The target is an RNA polymerase sigma factor from bacteria.

Target sequence: MKIRSPEIQPEFIAALQRQDAKAFEKLFALYSGLVYSIAFSSLADRMLAEDILQEVFLKAYHALPRFTGTRLSPWLGRIAHNTCIDLLRQQKKSPTVVAKPIEELHLSATEQVPDELPDMMNALSATEKEVLVLKKIEGLSYAEISEITGLAEGTLRNLLVKVIRSLQGVAGEQRL

Starting binder: SIIKPLLLYFRFMYLQGRLSFNYEKYKKNGGSSFFLKIIKKVAKEYKKVNKELKKVIKELKEEE

The predicted pose of the binder on its target:
């Protein structure tokens, strides 16, 4: 199964440029997952990720009349990426709030994970996590990730190779 | 290999975050059908990933 940016219809883009409320609601439904994944990768704080989501879509709303591109996902991704950078410059570490919506939705929780998994996650830089998530979870092309992050495609490929090798090396050491 | 369990763990944590966010919006907006649709889609993925994650954790424990 492939995960790609939705095909963009000119009528939809025109409605967004006019700041139509229903078009904007559709934009949120289509792209809030992408924006959330960028924010969560950078911050590892669910409350701050929610604040970033709201700020990104507010910025997008005001910027849409001037949107001139053909691809919304890299455009929104760039706004999300830059918003996270700006937030990190302005703030010290925020407290993490634990939400319990899983129990209210009658969904089972996973058993305790091995400590290695959270430790490996926390060892990755924000950039490394963002690129890993955009490539492996969101299924974006290196060209799209390049537009979002500002990093060259070759840099992104090399970074992922290094990340994967590093994670495999840590797993090997733990098995000695 | 540890890569598959790590990617599943990341996806699991990501999906939990999406559920939490959309559920809070659902409650704040009087049970909006818009957020409910998103919650249903994300919950379906969460169940699949959680089942896979439980399986690979069990396999890791058995290799010890």
């Amino acid at each position: 199964m492939k995960i790609r940016s939705p095909e963009i219809q000119p009528e939809f883009i025109a409605a967004l440029q006019r700041q139509d409320a229903k078009a904007f609601e559709k934009l949120f439904a289509l792209y809030s997952g992408l924006v959330y994944s960028i924010a969560f990768s950078s911050l590892a704080d669910r409350m701050l990720a929610e604040d970033i989501l709201q700020e990104v879509f507010l910025k997008a709303y005001h910027a849409l009349p001037r949107f001139t591109g053909t691809r919304l996902s890299p455009w929104l991704g760039r706004i999300a990426h830059n918003t996270c950078i700006d937030l990190l410059r302005q703030q010290k570490k925020s407290p993490t709030v634990v939400a319990k919506p899983i129990e209210e939705l009658h969904l089972s929780a996973t058993e305790q994970v091995p400590d290695e998994l959270p430790d490996m996650m926390n060892a990755l830089s924000a950039t490394e996590k963002e690129v890993l998530v955009l490539k492996k979870i969101e299924g974006l092309s290196y060209a799209e990730i390049s537009e979002i992050t500002g990093l060259a495609e070759g840099t992104l490929r090399n970074l992922l190779v290094k990340v994967i090798r590093s994670l495999q090396g840590v797993a090997g050491e733990q098995r000695l | 290999s540890i890569i598959k369990p790590l990617l599943l763990y990341f996806r699991f944590m990501y999906l939990q975050g999406r559920l939490s966010f959309n559920y809070e919006k659902y409650k704040k907006n009087g049970g909006s059908s818009f957020f409910l649709k998103i919650i249903k889609k994300v919950a379906k993925e969460y169940k699949k990933v959680n089942k896979e994650l439980k399986k690979v954790i069990k396999e890791l424990k058995e290799e010890e």

Every structure and every change in binding described here is computed, not measured.

Trial 1. After mutating tyrosine 46 to phenylalanine and lysine 54 to histidine, how does the binder compare with its parent, the best design so far?

Prediction: It binds comparably, and the starting design remains the parent. Phe46 loses the hydrogen bond to the backbone of target Ser108 but still rests against Ile102 and Leu107, while His54 only grazes target Thr110. The hydroxyl appears dispensable.

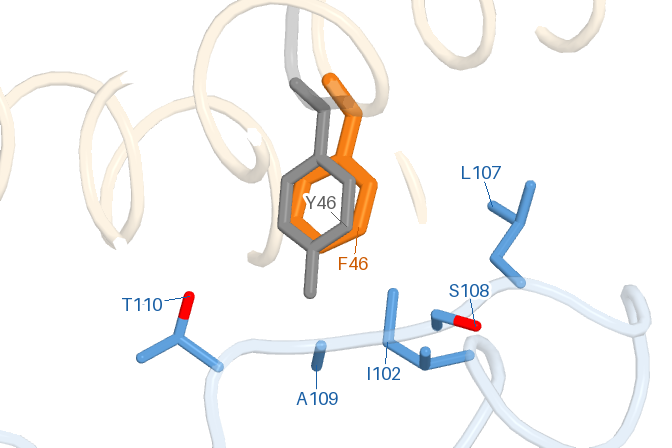
Tyrosine 46 to phenylalanine, with the old side chain gray, the new one orange, and target residues including Ile102, Leu107 and Ser108 blue. In every panel, a dashed line is a polar contact in that particular model; the discussion ignores those that don't recur across predictions.

Trial 2. Do isoleucine 3 to aspartate and methionine 13 to isoleucine make a better or a worse binder?

Prediction: A worse one, with no reliable bound structure. In the parent, Ile3 meets target Leu167 and Gln168, and Met13 meets target Phe40. A charge beside leucine may be costly, but either mutation could be responsible.

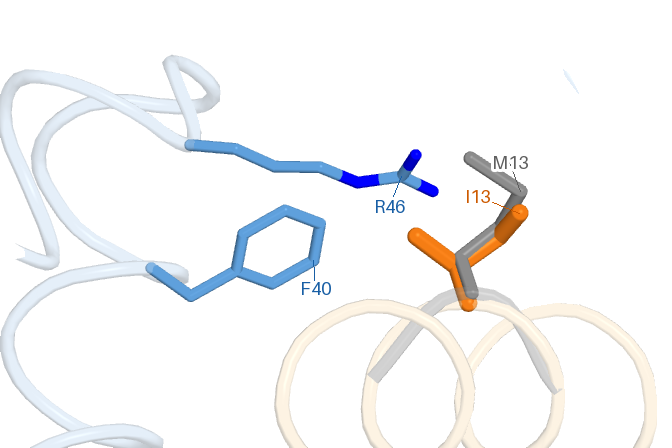
Methionine 13 to isoleucine, overlaid on the parent's pose near target Phe40 and Arg46.

Trial 3. Is binding lost with phenylalanine 21 to tyrosine and asparagine 50 to arginine?

Prediction: No, it is preserved, and the parent stays. Tyr21 keeps the contacts with target Phe28, Glu50 and Leu53. Arg50 gives up hydrogen bonds to target Ser108 and Thr110, suggesting that these are not essential.

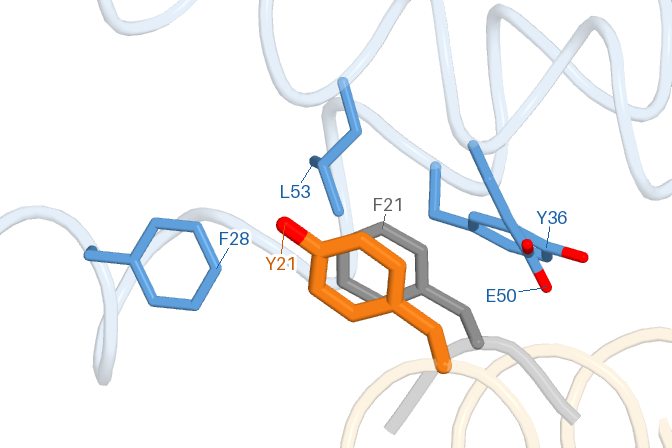
Phenylalanine 21 to tyrosine, beside target Phe28, Glu50 and Leu53.

Trial 4. Following phenylalanine 10 to tyrosine, how does binding compare with the parent's?

Prediction: It improves, and this design becomes the parent. The ring stays among target Phe40, Met121, Val133 and Ile137, and Tyr10 adds a hydrogen bond to the backbone of target Ser41. This largely hydrophobic pocket seems to reward a hydroxyl that can reach the backbone.

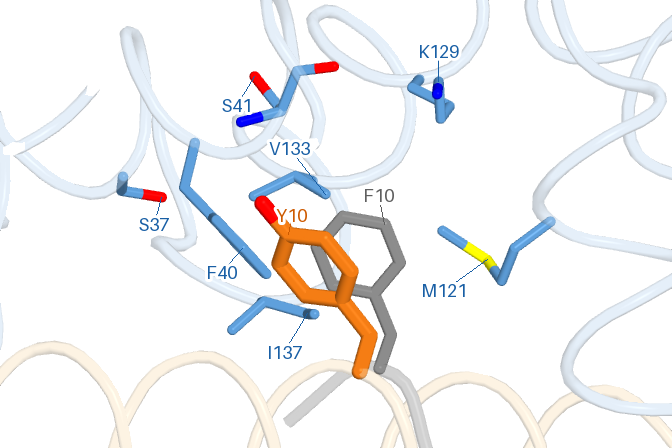
Phenylalanine 10 to tyrosine, among target Phe40, Ser41, Met121, Val133 and Ile137.

Trial 5. Is the binder better or worse with leucine 6 to phenylalanine and leucine 19 to alanine?

Prediction: Worse, and it cannot be placed on the target with confidence. The parent's Leu6 nestles among target Leu117, Met120, Met121 and Leu167, and its Leu19 against target Ile102 and Leu105. Phenylalanine may crowd the first site, or alanine may underfill the second.

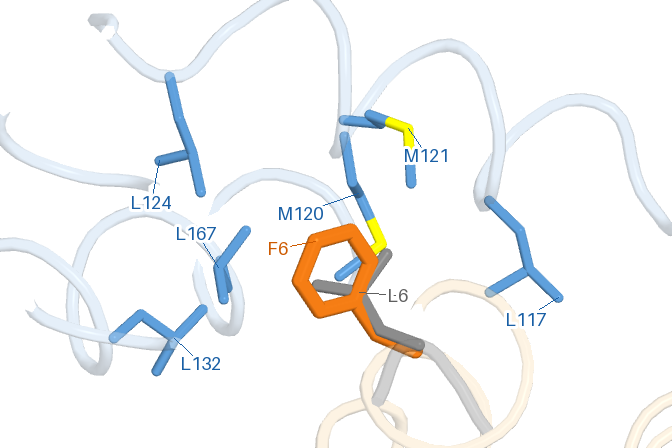
Leucine 6 to phenylalanine, among target Leu117, Met120, Met121 and Leu167.

Trial 6. Does binding suffer with arginine 11 to leucine and phenylalanine 12 to serine?

Prediction: Yes, it declines, and the bound arrangement becomes uncertain. Leucine cannot make Arg11's salt bridge to target Glu138, and serine lacks the ring that Phe12 lays against target Thr110. Either loss might matter.

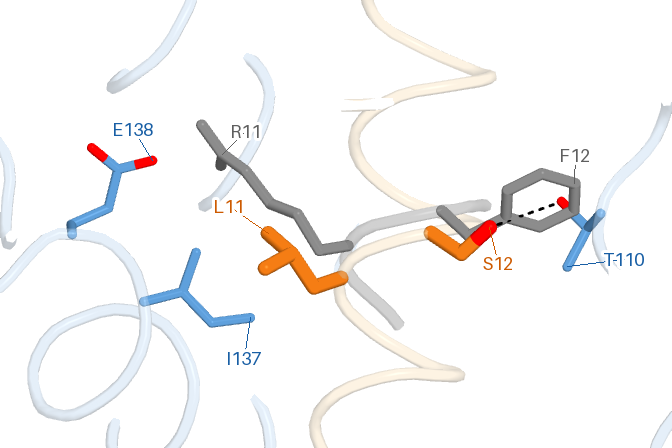
Arginine 11 to leucine and phenylalanine 12 to serine, near target Thr110, Ile137 and Glu138.

Trial 7. With tyrosine 14 to isoleucine and glutamate 64 to glutamine, how does the binder fare against the parent?

Prediction: It binds far better, and both mutations carry forward. Ile14 keeps the packing against target Tyr36, Ser37 and Phe40 while giving up a hydrogen bond to the Gly33 backbone. Binder Tyr10 shifts its hydrogen bond to the backbone of target Phe40, and Gln64 removes a negative charge near target Glu116. A better fit, less repulsion or both could explain the gain.

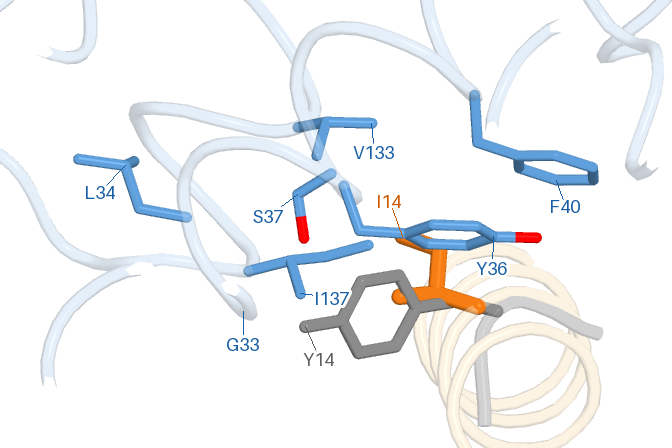
Tyrosine 14 to isoleucine, beside target Gly33, Tyr36, Ser37 and Phe40.

Trial 8. Does phenylalanine 21 to tyrosine alone give a better or a worse binder?

Prediction: Neither, so the parent stands. Tyr21 loses touch with target Phe28 but retains Glu50, Leu53 and Gln54, a partly polar patch that apparently accepts either ring.

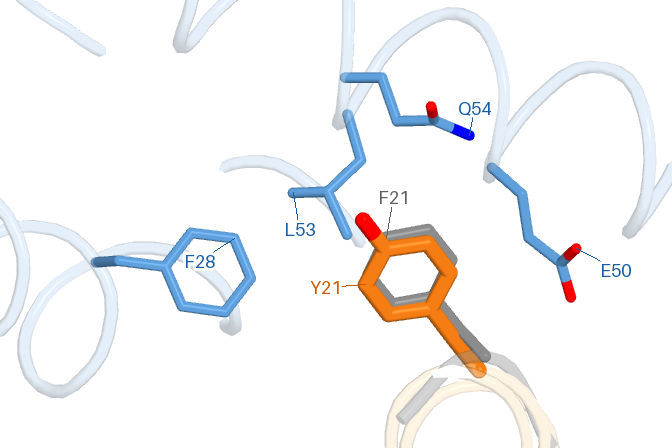
Phenylalanine 21 to tyrosine, near target Phe28, Glu50, Leu53 and Gln54.

Trial 9. Is binding lost with isoleucine 3 to valine?

Prediction: Yes, it weakens. Ile3 presses against target Ile164 and Leu167, which valine, one carbon smaller, scarcely reaches. This hydrophobic patch seems to need the longer side chain.

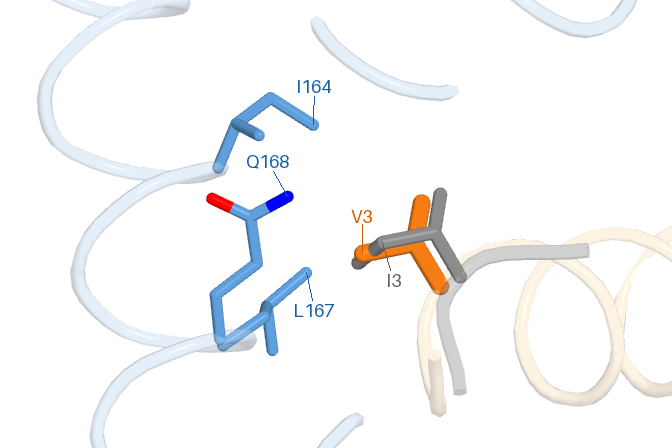
Isoleucine 3 to valine, near target Ile164, Leu167 and Gln168.

Trial 10. After serine 20 to glycine and phenylalanine 34 to leucine, how does binding compare?

Prediction: It is about the same, and neither mutation is kept. Ser20 has little contact to lose. Leu34 retains target Glu25 but not Phe28 or Ala29, while binder Phe35 picks up target Phe28, perhaps compensating.

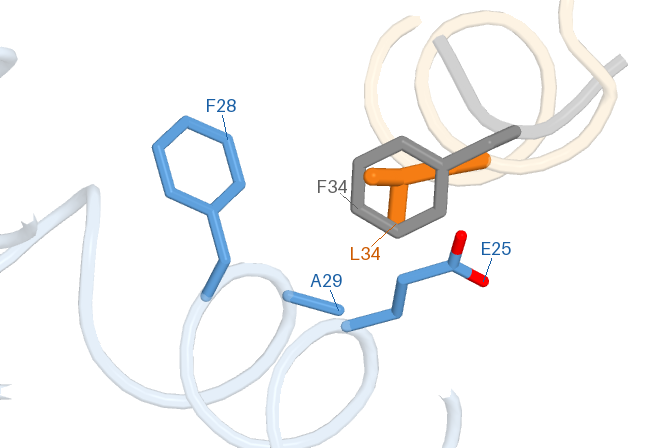
Phenylalanine 34 to leucine, near target Glu25, Phe28 and Ala29.

Trial 11. Do isoleucine 2 to histidine and glycine 17 to asparagine make the binder better or worse?

Prediction: Far worse. His2 forms a hydrogen bond with target Glu116 but loses the hydrophobic contacts with Leu117 and Ala171. Asn17 introduces a side chain against target Tyr36 and Arg46, and binder Ile14 parts from that tyrosine. Lost packing and crowding are both plausible causes.

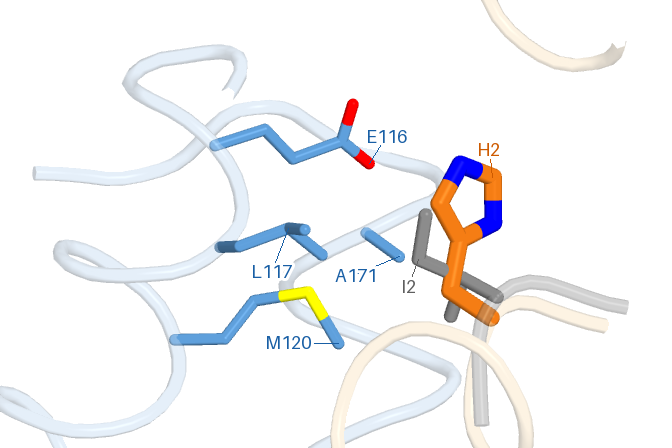
Isoleucine 2 to histidine, near target Glu116, Leu117, Met120 and Ala171.

Trial 12. Does lysine 41 to arginine cost any binding?

Prediction: No, binding holds steady, and the parent is unchanged. Lys41 has no lasting contact, whereas Arg41 makes a hydrogen bond to the backbone of target Ala29. Competition from water may leave that bond worth little.

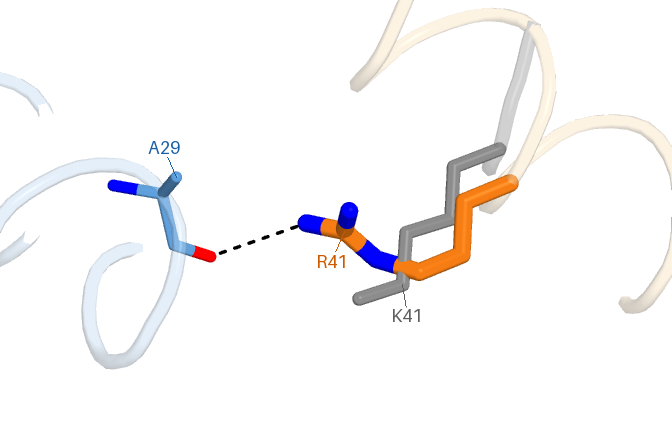
Lysine 41 to arginine, near target Ala29.

Trial 13. Following isoleucine 38 to alanine, how does the binder compare with the parent?

Prediction: It binds worse. Ile38, on the binder's second helix, covers target Phe28 and Ala29, and alanine appears too short to do so. A new contact between binder Phe35 and target Phe28 does not make up the difference.

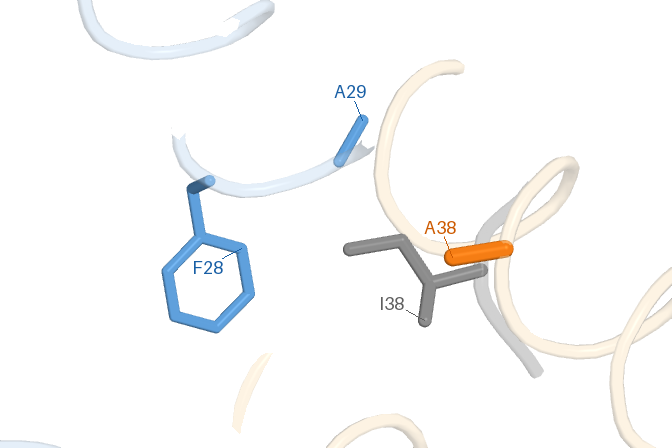
Isoleucine 38 to alanine, near target Phe28 and Ala29.

Trial 14. Do methionine 13 to histidine and isoleucine 57 to tyrosine yield a better or a worse binder?

Prediction: A worse one. His13 still meets target Phe40, but Tyr57 keeps only target Pro114, losing Glu111 and Val113. The ring may suit this loop poorly, though histidine could also contribute.

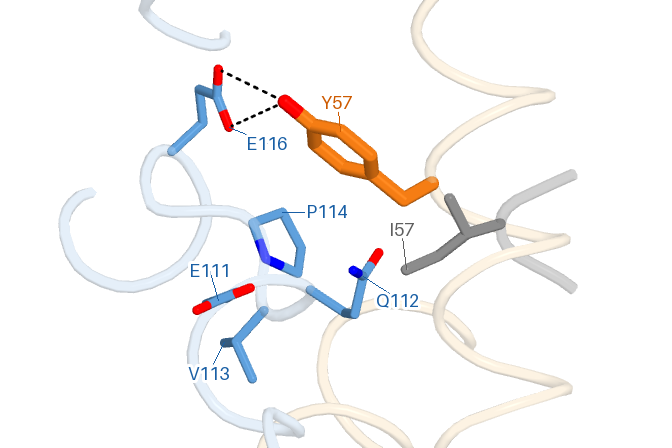
Isoleucine 57 to tyrosine, beside target Glu111, Val113 and Pro114.

Trial 15. Is binding lost with methionine 13 to glutamate and arginine 18 to phenylalanine?

Prediction: No, it strengthens, giving a new parent. Glu13 stays against target Phe40 and adds a salt bridge to Arg46. Phe18 keeps target Gly33 and Tyr36 and gains Ser32, where small residues probably leave room for a flat ring. The gain cannot be assigned to either mutation alone.

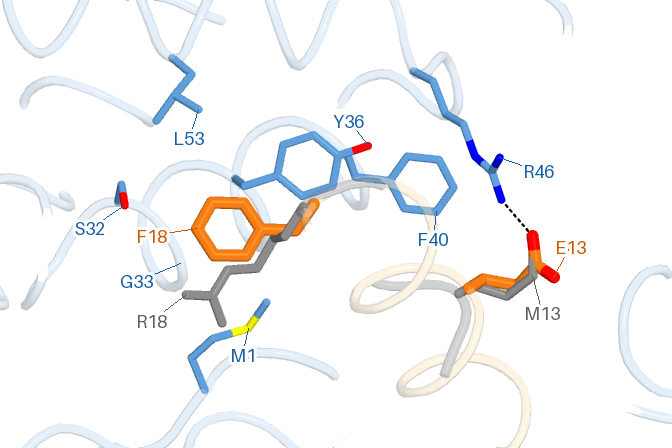
Methionine 13 to glutamate and arginine 18 to phenylalanine, near target Ser32, Gly33, Tyr36, Phe40 and Arg46.

Trial 16. With tyrosine 9 to tryptophan and phenylalanine 21 to tyrosine, how does binding compare?

Prediction: It is similar, and the parent stays. Trp9 keeps target Val113, Leu117 and Pro118 and adds Met121, while Tyr21 adds target Gln54. The extra contacts bring no evident benefit.

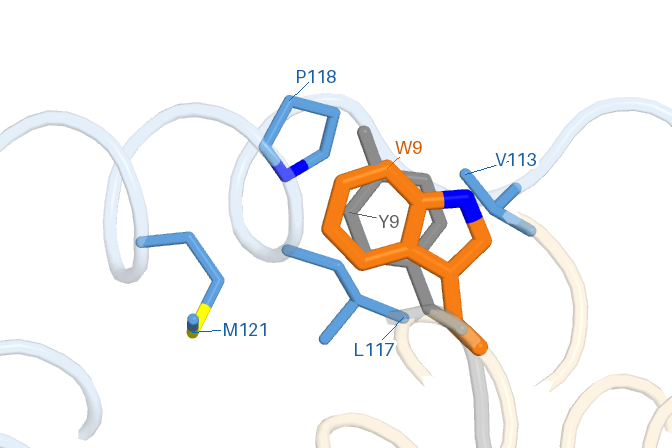
Tyrosine 9 to tryptophan, among target Val113, Leu117, Pro118 and Met121.

Trial 17. Is the binder better or worse with tyrosine 9 to tryptophan and lysine 25 to glutamine?

Prediction: Neither, so the parent is retained. Trp9 again reaches target Met121, and Gln25, like the lysine, only brushes target Gln54. Tyrosine seems sufficient at position 9.

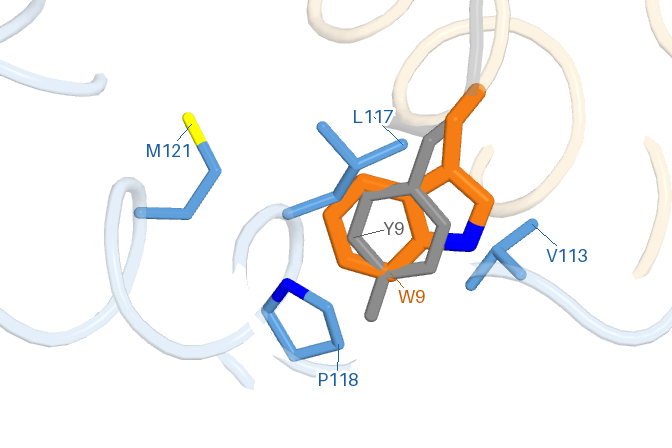
Tyrosine 9 to tryptophan, beside target Val113, Leu117, Pro118 and Met121.

The best design comes from trial 15. It carries the new residues Tyr10, Glu13, Ile14, Phe18 and Gln64, and is predicted to bind far better than the start, with a confidently modelled interface.

Final binder: SIIKPLLLYYRFEILQGFLSFNYEKYKKNGGSSFFLKIIKKVAKEYKKVNKELKKVIKELKEEQ

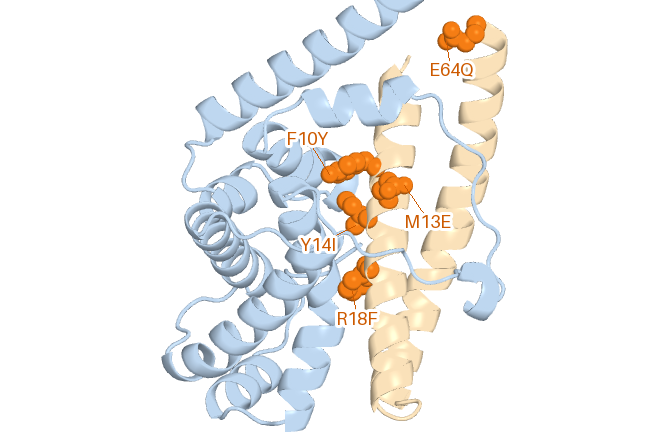
The final complex, with the target pale blue, the binder pale orange and the mutated side chains as orange spheres.

What does this target want from a binder?

The predictions favor a first helix with closely fitted aliphatic side chains at positions 2, 3 and 6, facing target Leu117, Met120, Ile164 and Leu167, and a tyrosine at 10 in the pocket beside target Phe40. They also favor two changes tested only as pairs: isoleucine at 14 with a neutral residue at 64, and glutamate at 13, opposite target Arg46, with phenylalanine at 18. On the second helix, position 38 appears to need enough hydrophobic bulk to reach target Phe28. Binder positions 9, 21 and 46 accept either of the aromatic rings tried at each.

The predictions argue against shortening binder Ile3 or Ile38. Less certainly, because the mutations come in pairs, they disfavor polar residues at 2 and 3, added bulk at 6, 17 and 57, small residues at 12 and 19, leucine at 11, and isoleucine or histidine at 13. An extra contact or hydrogen bond does not by itself ensure better predicted binding.